# Side-chain requirements of a nanobody against a Shewanella DUF3015 protein

The nanobody covered a largely helical surface of its target, a DUF3015 domain-containing protein from Shewanella. Aromatic and charged side chains lay close together there, beside a short loop at the end of the chain.

Target sequence: MKHKLWLFGLFSLLIMGKLSAAPQELECVNYFSKLEKPTAQSQFETYTKVGECLKYLPTNRVLLKNIINTYKLIFQVNPSHYHLESFMPFYIENQLIVDEAVRDVVLDEAERQEFFLRLTTAKREFIEGNG

Starting nanobody: QVQLVESGGGSVQAGGSLRLSCAASGSPISYLVLAWFRQAPGKGREGVAVISRKTKYADAVKGRFTISQDNAKNTLYLQMNSLKPEDTAMYYCAARYYFGLRGLDFTAEGYEYWGQGTQVTVSS

Co-folded model of the target and the binder:
């Protein structure tokens, strides 16, 4: 959107700042709203997308829950904590809101306990530099 | 989306010091793997230092250069001590997200975002 225009018609400068951030955030929301089990081919793309979308998670809790739901689907096929690497920079600094999102999304108690174990294992290995 | 801007380059005598800075925007740098690369005239771009979960250095700069970051200022640094004429190069800040090919930490193809570069010239 290089064709800026008048404030009232388009709110060009103030809204363009929000609009330029909004298209990338909307792309993140759309990507994770599909709730599809990633294939082996698409898993790399999914993990890259998680990394790109981390900056929106403090304020977009729907996106956070959809990412959690995506990991839930991945774990049904391959329960390795290594899938969480791209998410760890956010989790380490935001454990309380992530844990809350996990409780909201992963309703089965046994499955939720396993999810938390994968988070804590991935955190420990990320901090230790293993990987 | 991620933008990187280097500063702090200049000319210095051999044995001197410089500190490079890389201001980042578009993402918290705490979410990124960050690196310094350099390119001497007529040569390819080579990795100098990487900061991720651990710091890593090219052999040629170990013990002389220190990579660090300040998350509050969203800025990456390279402290360069004991500079030698062979350190003369254009220095680039580079970044990527935490998932990707890990064997490429010192390879330019492993990085998605780049600054414009800042020149370092070390005279004998």

Residues are numbered sequentially along each chain, without an antibody numbering scheme. All structures and changes in binding came from computation, not experiment.

## 1. F99W

The CDR3 substitution F99W left the modelled interface essentially unchanged in quality. Tryptophan kept the contact with target F44 and reached Y47, while binder Y98 gained a backbone hydrogen bond to target S86. These additions brought no evident benefit, and the starting design was retained.

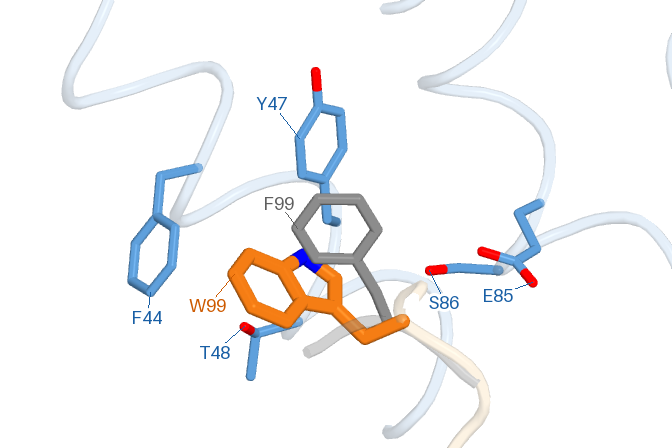
F99W, with the old side chain in gray, the new one in orange and target residues, including F44, Y47 and S86, in blue. Here and below, any dashes link polar atoms that lie close in one sampled model; the description keeps to bonds found in a majority of the models.

## 2. F99I

With F99I, the modelled interface improved. Phenylalanine had rested against target F44, whereas isoleucine lay against Y47 and T48, suggesting that a compact, branched hydrophobe fitted this helix better. This candidate became the best design so far.

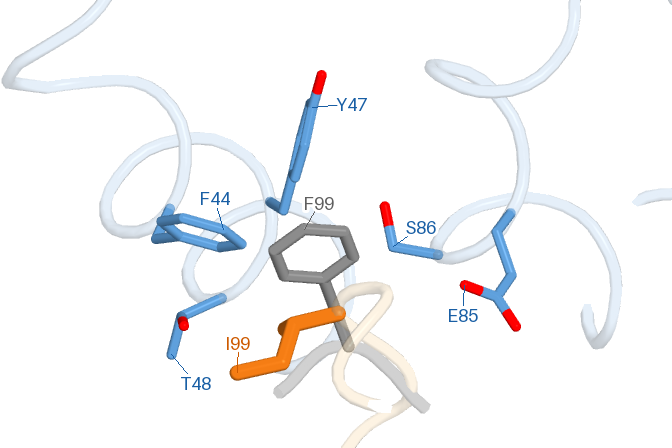
F99I beside target F44, Y47 and T48.

## 3. R53L/G100R

The modelled interface deteriorated sharply with R53L/G100R, and the nanobody could not be placed reliably. In CDR2, R53 had formed a salt bridge with target E85 and touched F126 and G129; in CDR3, the G100 backbone had hydrogen-bonded to the same glutamate. Either the lost charge or the bulk replacing glycine could have been responsible.

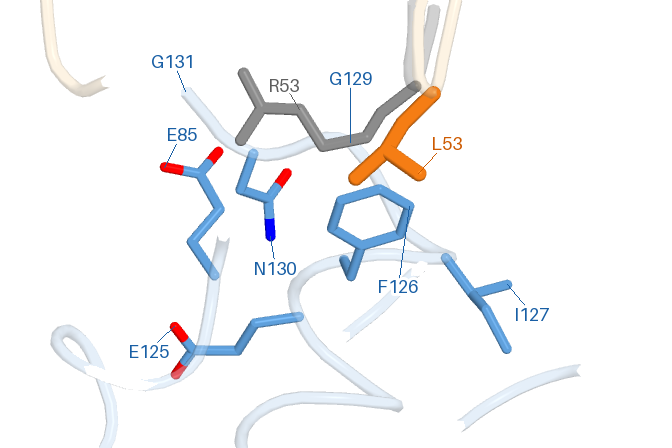
R53L superimposed on the earlier pose, near target E85, F126 and G129.

## 4. G26W/K56R/L101F

G26W/K56R/L101F made the modelled interface deteriorate. Binder W26 preserved the CDR1 backbone hydrogen bond to target K55, and binder position 56 had no stable partner before or after. In CDR3, L101 had leaned on target F44, but F101 only grazed E85. That lost hydrophobic contact may have mattered, although its effect was not isolated.

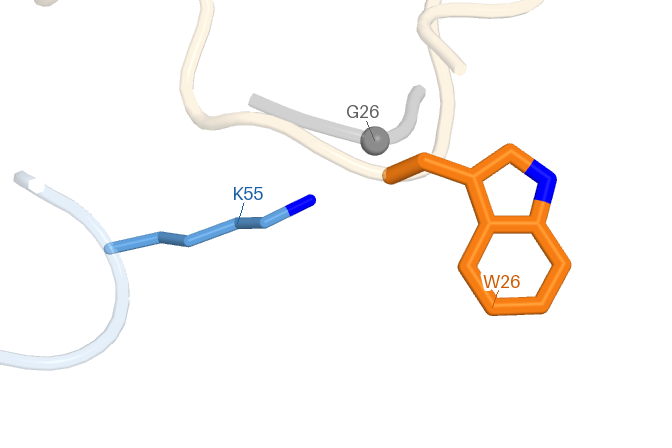
G26W beside target K55.

## 5. S30E/R53T

S30E/R53T caused a large deterioration of the modelled interface, leaving no dependable binding arrangement. Binder S30 had only brushed target P89, while R53 had extended to target E85, F126 and G129. Threonine lacks arginine's reach and charge, though the new negative charge in CDR1 may also have contributed.

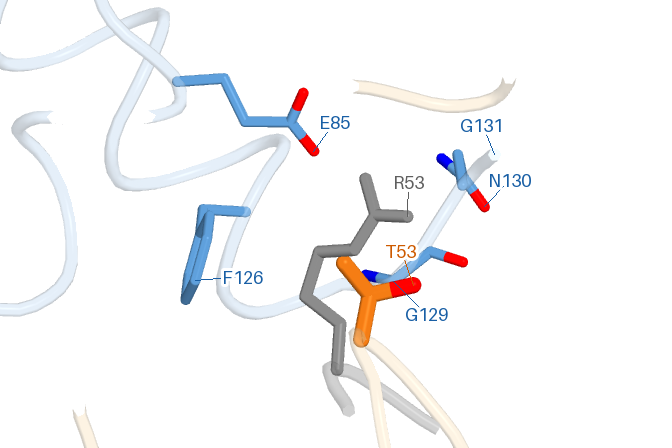
R53T overlaid on the earlier pose, with target E85, F126 and G129.

## 6. Y31W/R53Y/Y97K

After Y31W/R53Y/Y97K, the modelled interface deteriorated severely and its geometry became uncertain. Besides R53, the candidate replaced binder Y31, which had nestled among target L54, K55, P89 and F90, and binder Y97, which had covered target G51 and E52. With all these sites disturbed together, the loss could not be assigned to one.

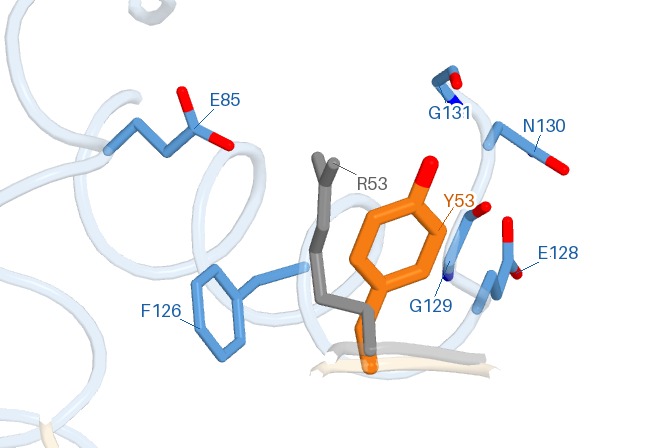
R53Y placed on the earlier pose, among target E85, F126 and N130.

## 7. Y31V

Y31V alone made the modelled interface deteriorate greatly, and no reliable complex emerged. Valine is hydrophobic but was probably too short to span target L54, K55, P89 and F90 as the CDR1 tyrosine had done.

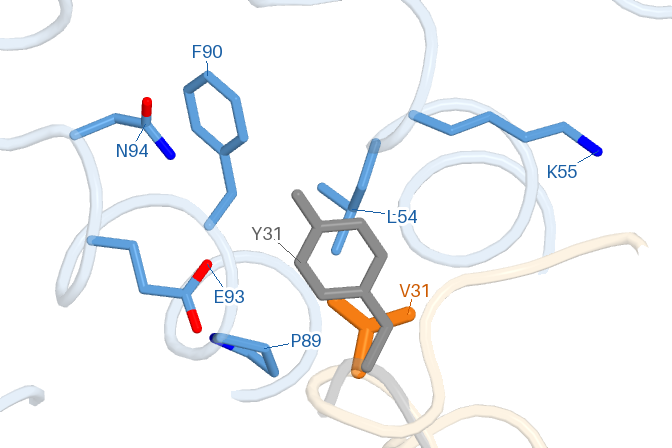
Y31V superimposed on the earlier pose, beside target L54, K55, P89 and F90.

## 8. Y31F/L101M

For Y31F/L101M, the deterioration of the modelled interface was also large. Binder F31 still met target L54, K55 and P89 but lost F90, while binder M101 exchanged leucine's contact with target F44 for a marginal one with E85. The tyrosine hydroxyl may have mattered, but the methionine offered an equally possible explanation. The F99I design remained the best so far.

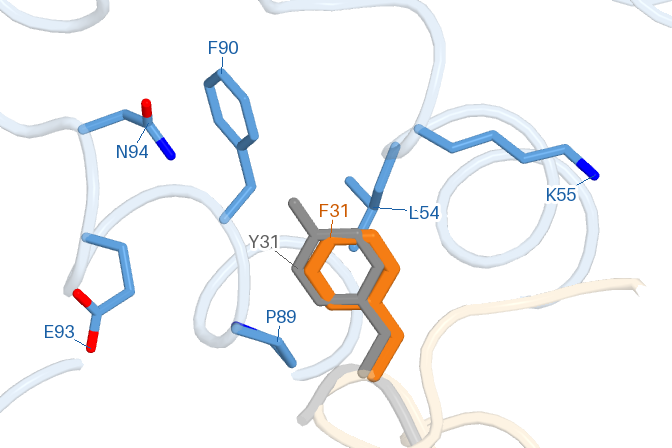
Y31F among target L54, K55, P89 and F90.

## 9. T55P/K56R/L101F

The modelled interface improved with T55P/K56R/L101F, and all three substitutions were carried forward. Neither CDR2 position contacted the target steadily before or after, and binder F101 preserved leucine's contact with target F44. Binder R53 lost its salt bridge to target E85 but gained a hydrogen bond to the N130 backbone.

Candidate 4 had also contained K56R/L101F, so the different result pointed to adding T55P, omitting G26W, or both. Proline may have restrained CDR2 in a shape suited to the target's terminal loop.

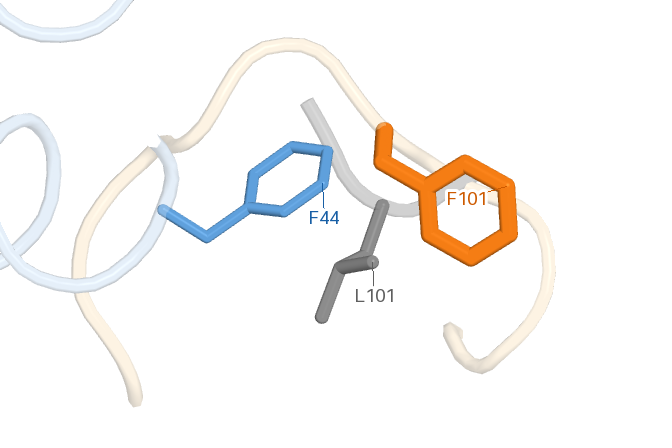
L101F beside target F44.

## 10. S30W/Y98L

With S30W/Y98L, the modelled interface deteriorated steeply, and the nanobody's placement was unresolved. Binder Y98 had lain across target E85, P89 and F126, a span that leucine might cover poorly. Binder S30 had just reached target P89 and E93, where tryptophan could instead have caused crowding.

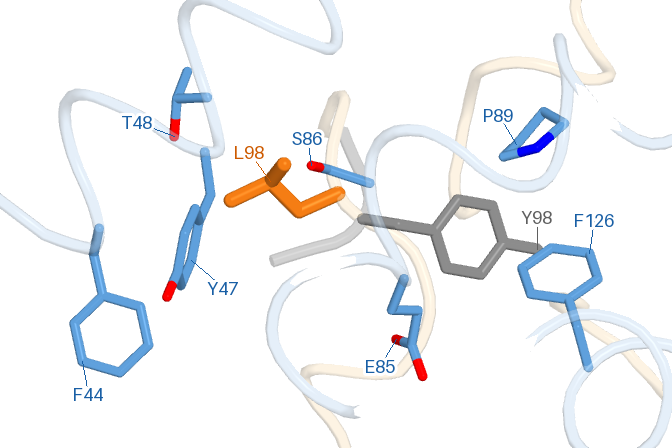
Y98L overlaid on the earlier pose, with target E85, P89 and F126.

## 11. R102T

R102T led to a deterioration of the modelled interface. The CDR3 arginine had formed a salt bridge with target E85, whereas the short, neutral threonine found no lasting partner. Binder R53 resumed its own bridge to that glutamate, apparently without making up the loss.

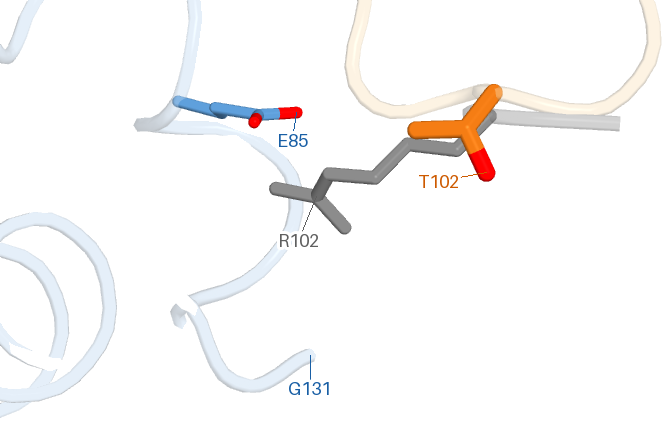
R102T near target E85 and G131.

## 12. I99F/F101L/E112A

The modelled interface deteriorated under I99F/F101L/E112A. Binder I99 had by now engaged target F44, Y47 and T48; F99 reached only F44, and binder L101 made no stable contact. CDR2 also lost interactions with target G129 and N130, and binder Y98 with target E85. E112A removed a negative charge near target E52, but any benefit was seemingly outweighed by poorer packing.

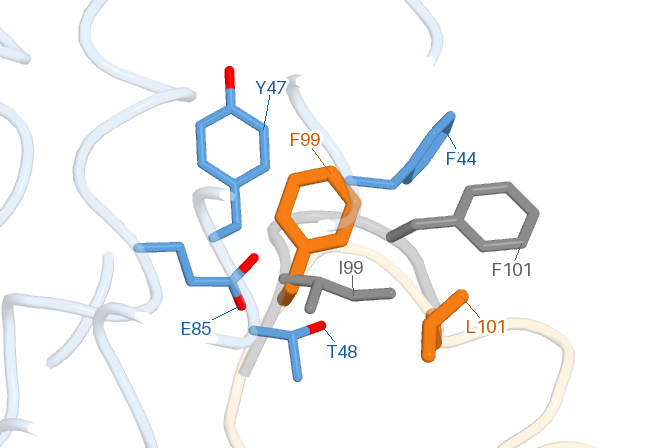
I99F/F101L beside target F44, Y47 and T48.

## 13. R53G/F101L

R53G/F101L produced a severe deterioration of the modelled interface. Binder R53 had lain against target F126 and G129 and hydrogen-bonded to the backbone of E125 and N130; glycine merely skimmed N130 and G131. New hydrogen bonds from binder S52 and K54 to target N130 did not compensate. Since binder L101 still touched target F44, the missing arginine was the likelier cause.

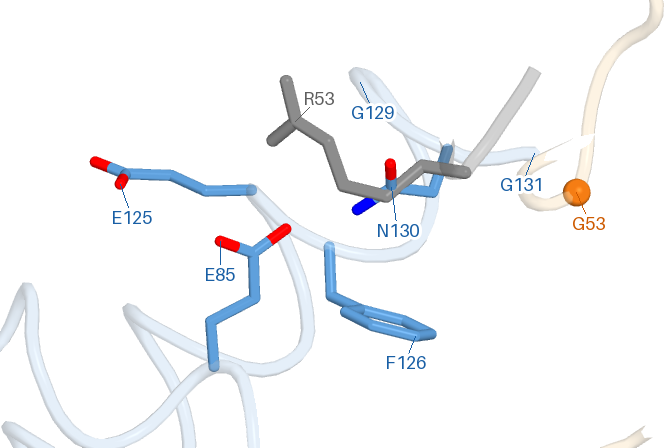
R53G with target E125, F126, G129 and N130.

## 14. I99K

When I99K was introduced, the modelled interface deteriorated. Lysine retained target T48 but lost F44 and Y47, consistent with a flexible, charged side chain fitting this patch poorly. The salt bridge to target E85 also passed from binder R102 to R53.

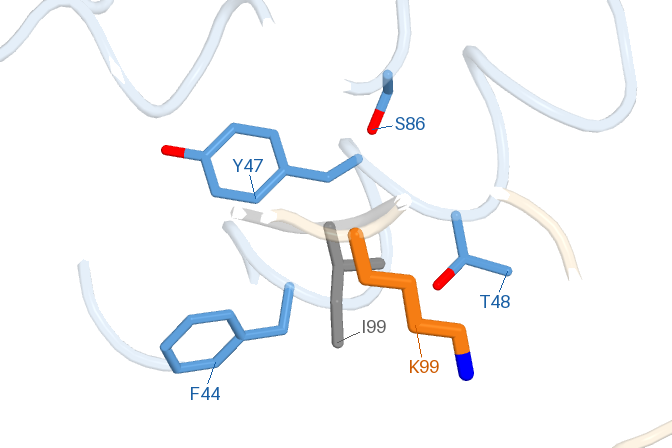
I99K beside target F44, Y47 and T48.

## 15. D105L/E112D

D105L/E112D improved the modelled interface, replacing candidate 9 as the best design so far. Binder E112 had sat near target E52, and the shorter aspartate no longer did, plausibly easing repulsion. CDR3 position 105 had no steady target contact in either form, so contacts could not explain any contribution from it.

In CDR2, R53 gained a hydrogen bond to the target G131 backbone, K54 to target N130, and R56 to the target G129 backbone. Neither substitution was tested alone.

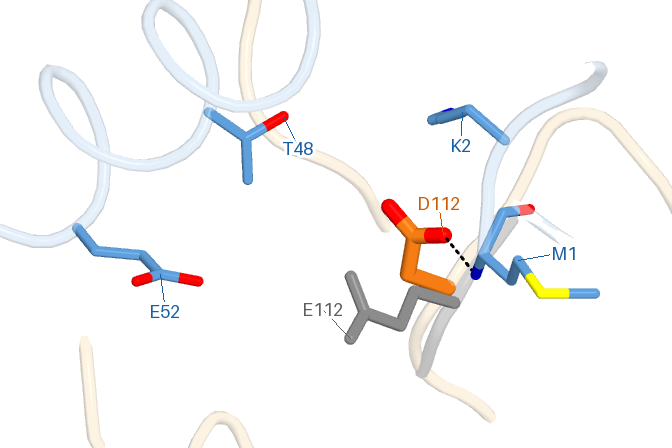
E112D near target T48 and E52.

## 16. S30V/F101L

With S30V/F101L, the modelled interface deteriorated. Binder V30 touched target P89 as lightly as serine had, but binder L101 lost phenylalanine's contact with target F44. Binder R53 also lost its hydrogen bond to target G131, and binder R102 its contact with target Y82. Removing the ring was a plausible cause, though valine could not be excluded.

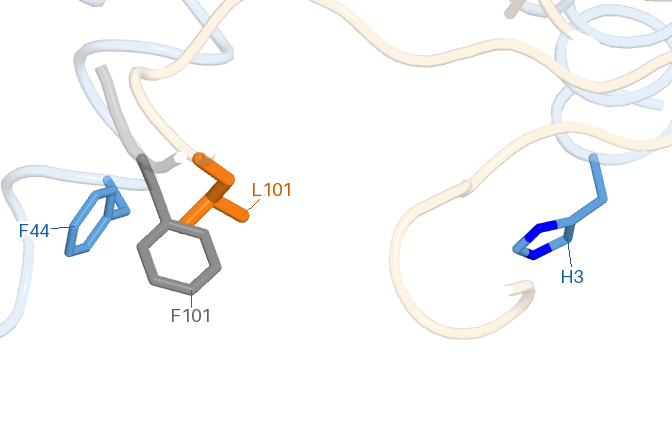
F101L with target H3 and F44.

## What the predictions favored

Candidate 15 was the best design overall. It carried T55P/K56R/F99I/L101F/D105L/E112D, and its confidently modelled interface was greatly improved over the starting one.

Final nanobody: QVQLVESGGGSVQAGGSLRLSCAASGSPISYLVLAWFRQAPGKGREGVAVISRKPRYADAVKGRFTISQDNAKNTLYLQMNSLKPEDTAMYYCAARYYIGFRGLLFTAEGYDYWGQGTQVTVSS

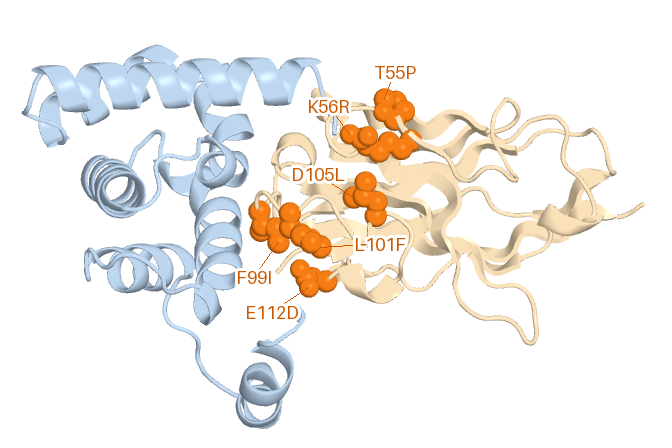
The final complex, with the target in pale blue, the nanobody in pale orange and side chains that differ from the start as orange spheres.

Against the target's helices, the predictions favored hydrophobic side chains of particular shapes. The clearest evidence supported binder Y31 against target L54, K55 and P89, and the branched binder I99 against target F44, Y47 and T48. Aromatic rings at binder positions 97, 98 and 101 completed the packing, although they were varied only in combinations.

At the polar sites, the models favored long, basic side chains: binder R102 paired with target E85, while binder R53, K54 and R56 donated hydrogen bonds to the terminal loop. Binder P55, L105 and D112 accompanied improvements without steady target contacts. The predictions argued against valine at binder position 31, lysine at 99 and threonine at 102, and more tentatively against an acidic group close to target E52. Every candidate that replaced binder R53 fared far worse, though each carried other substitutions too.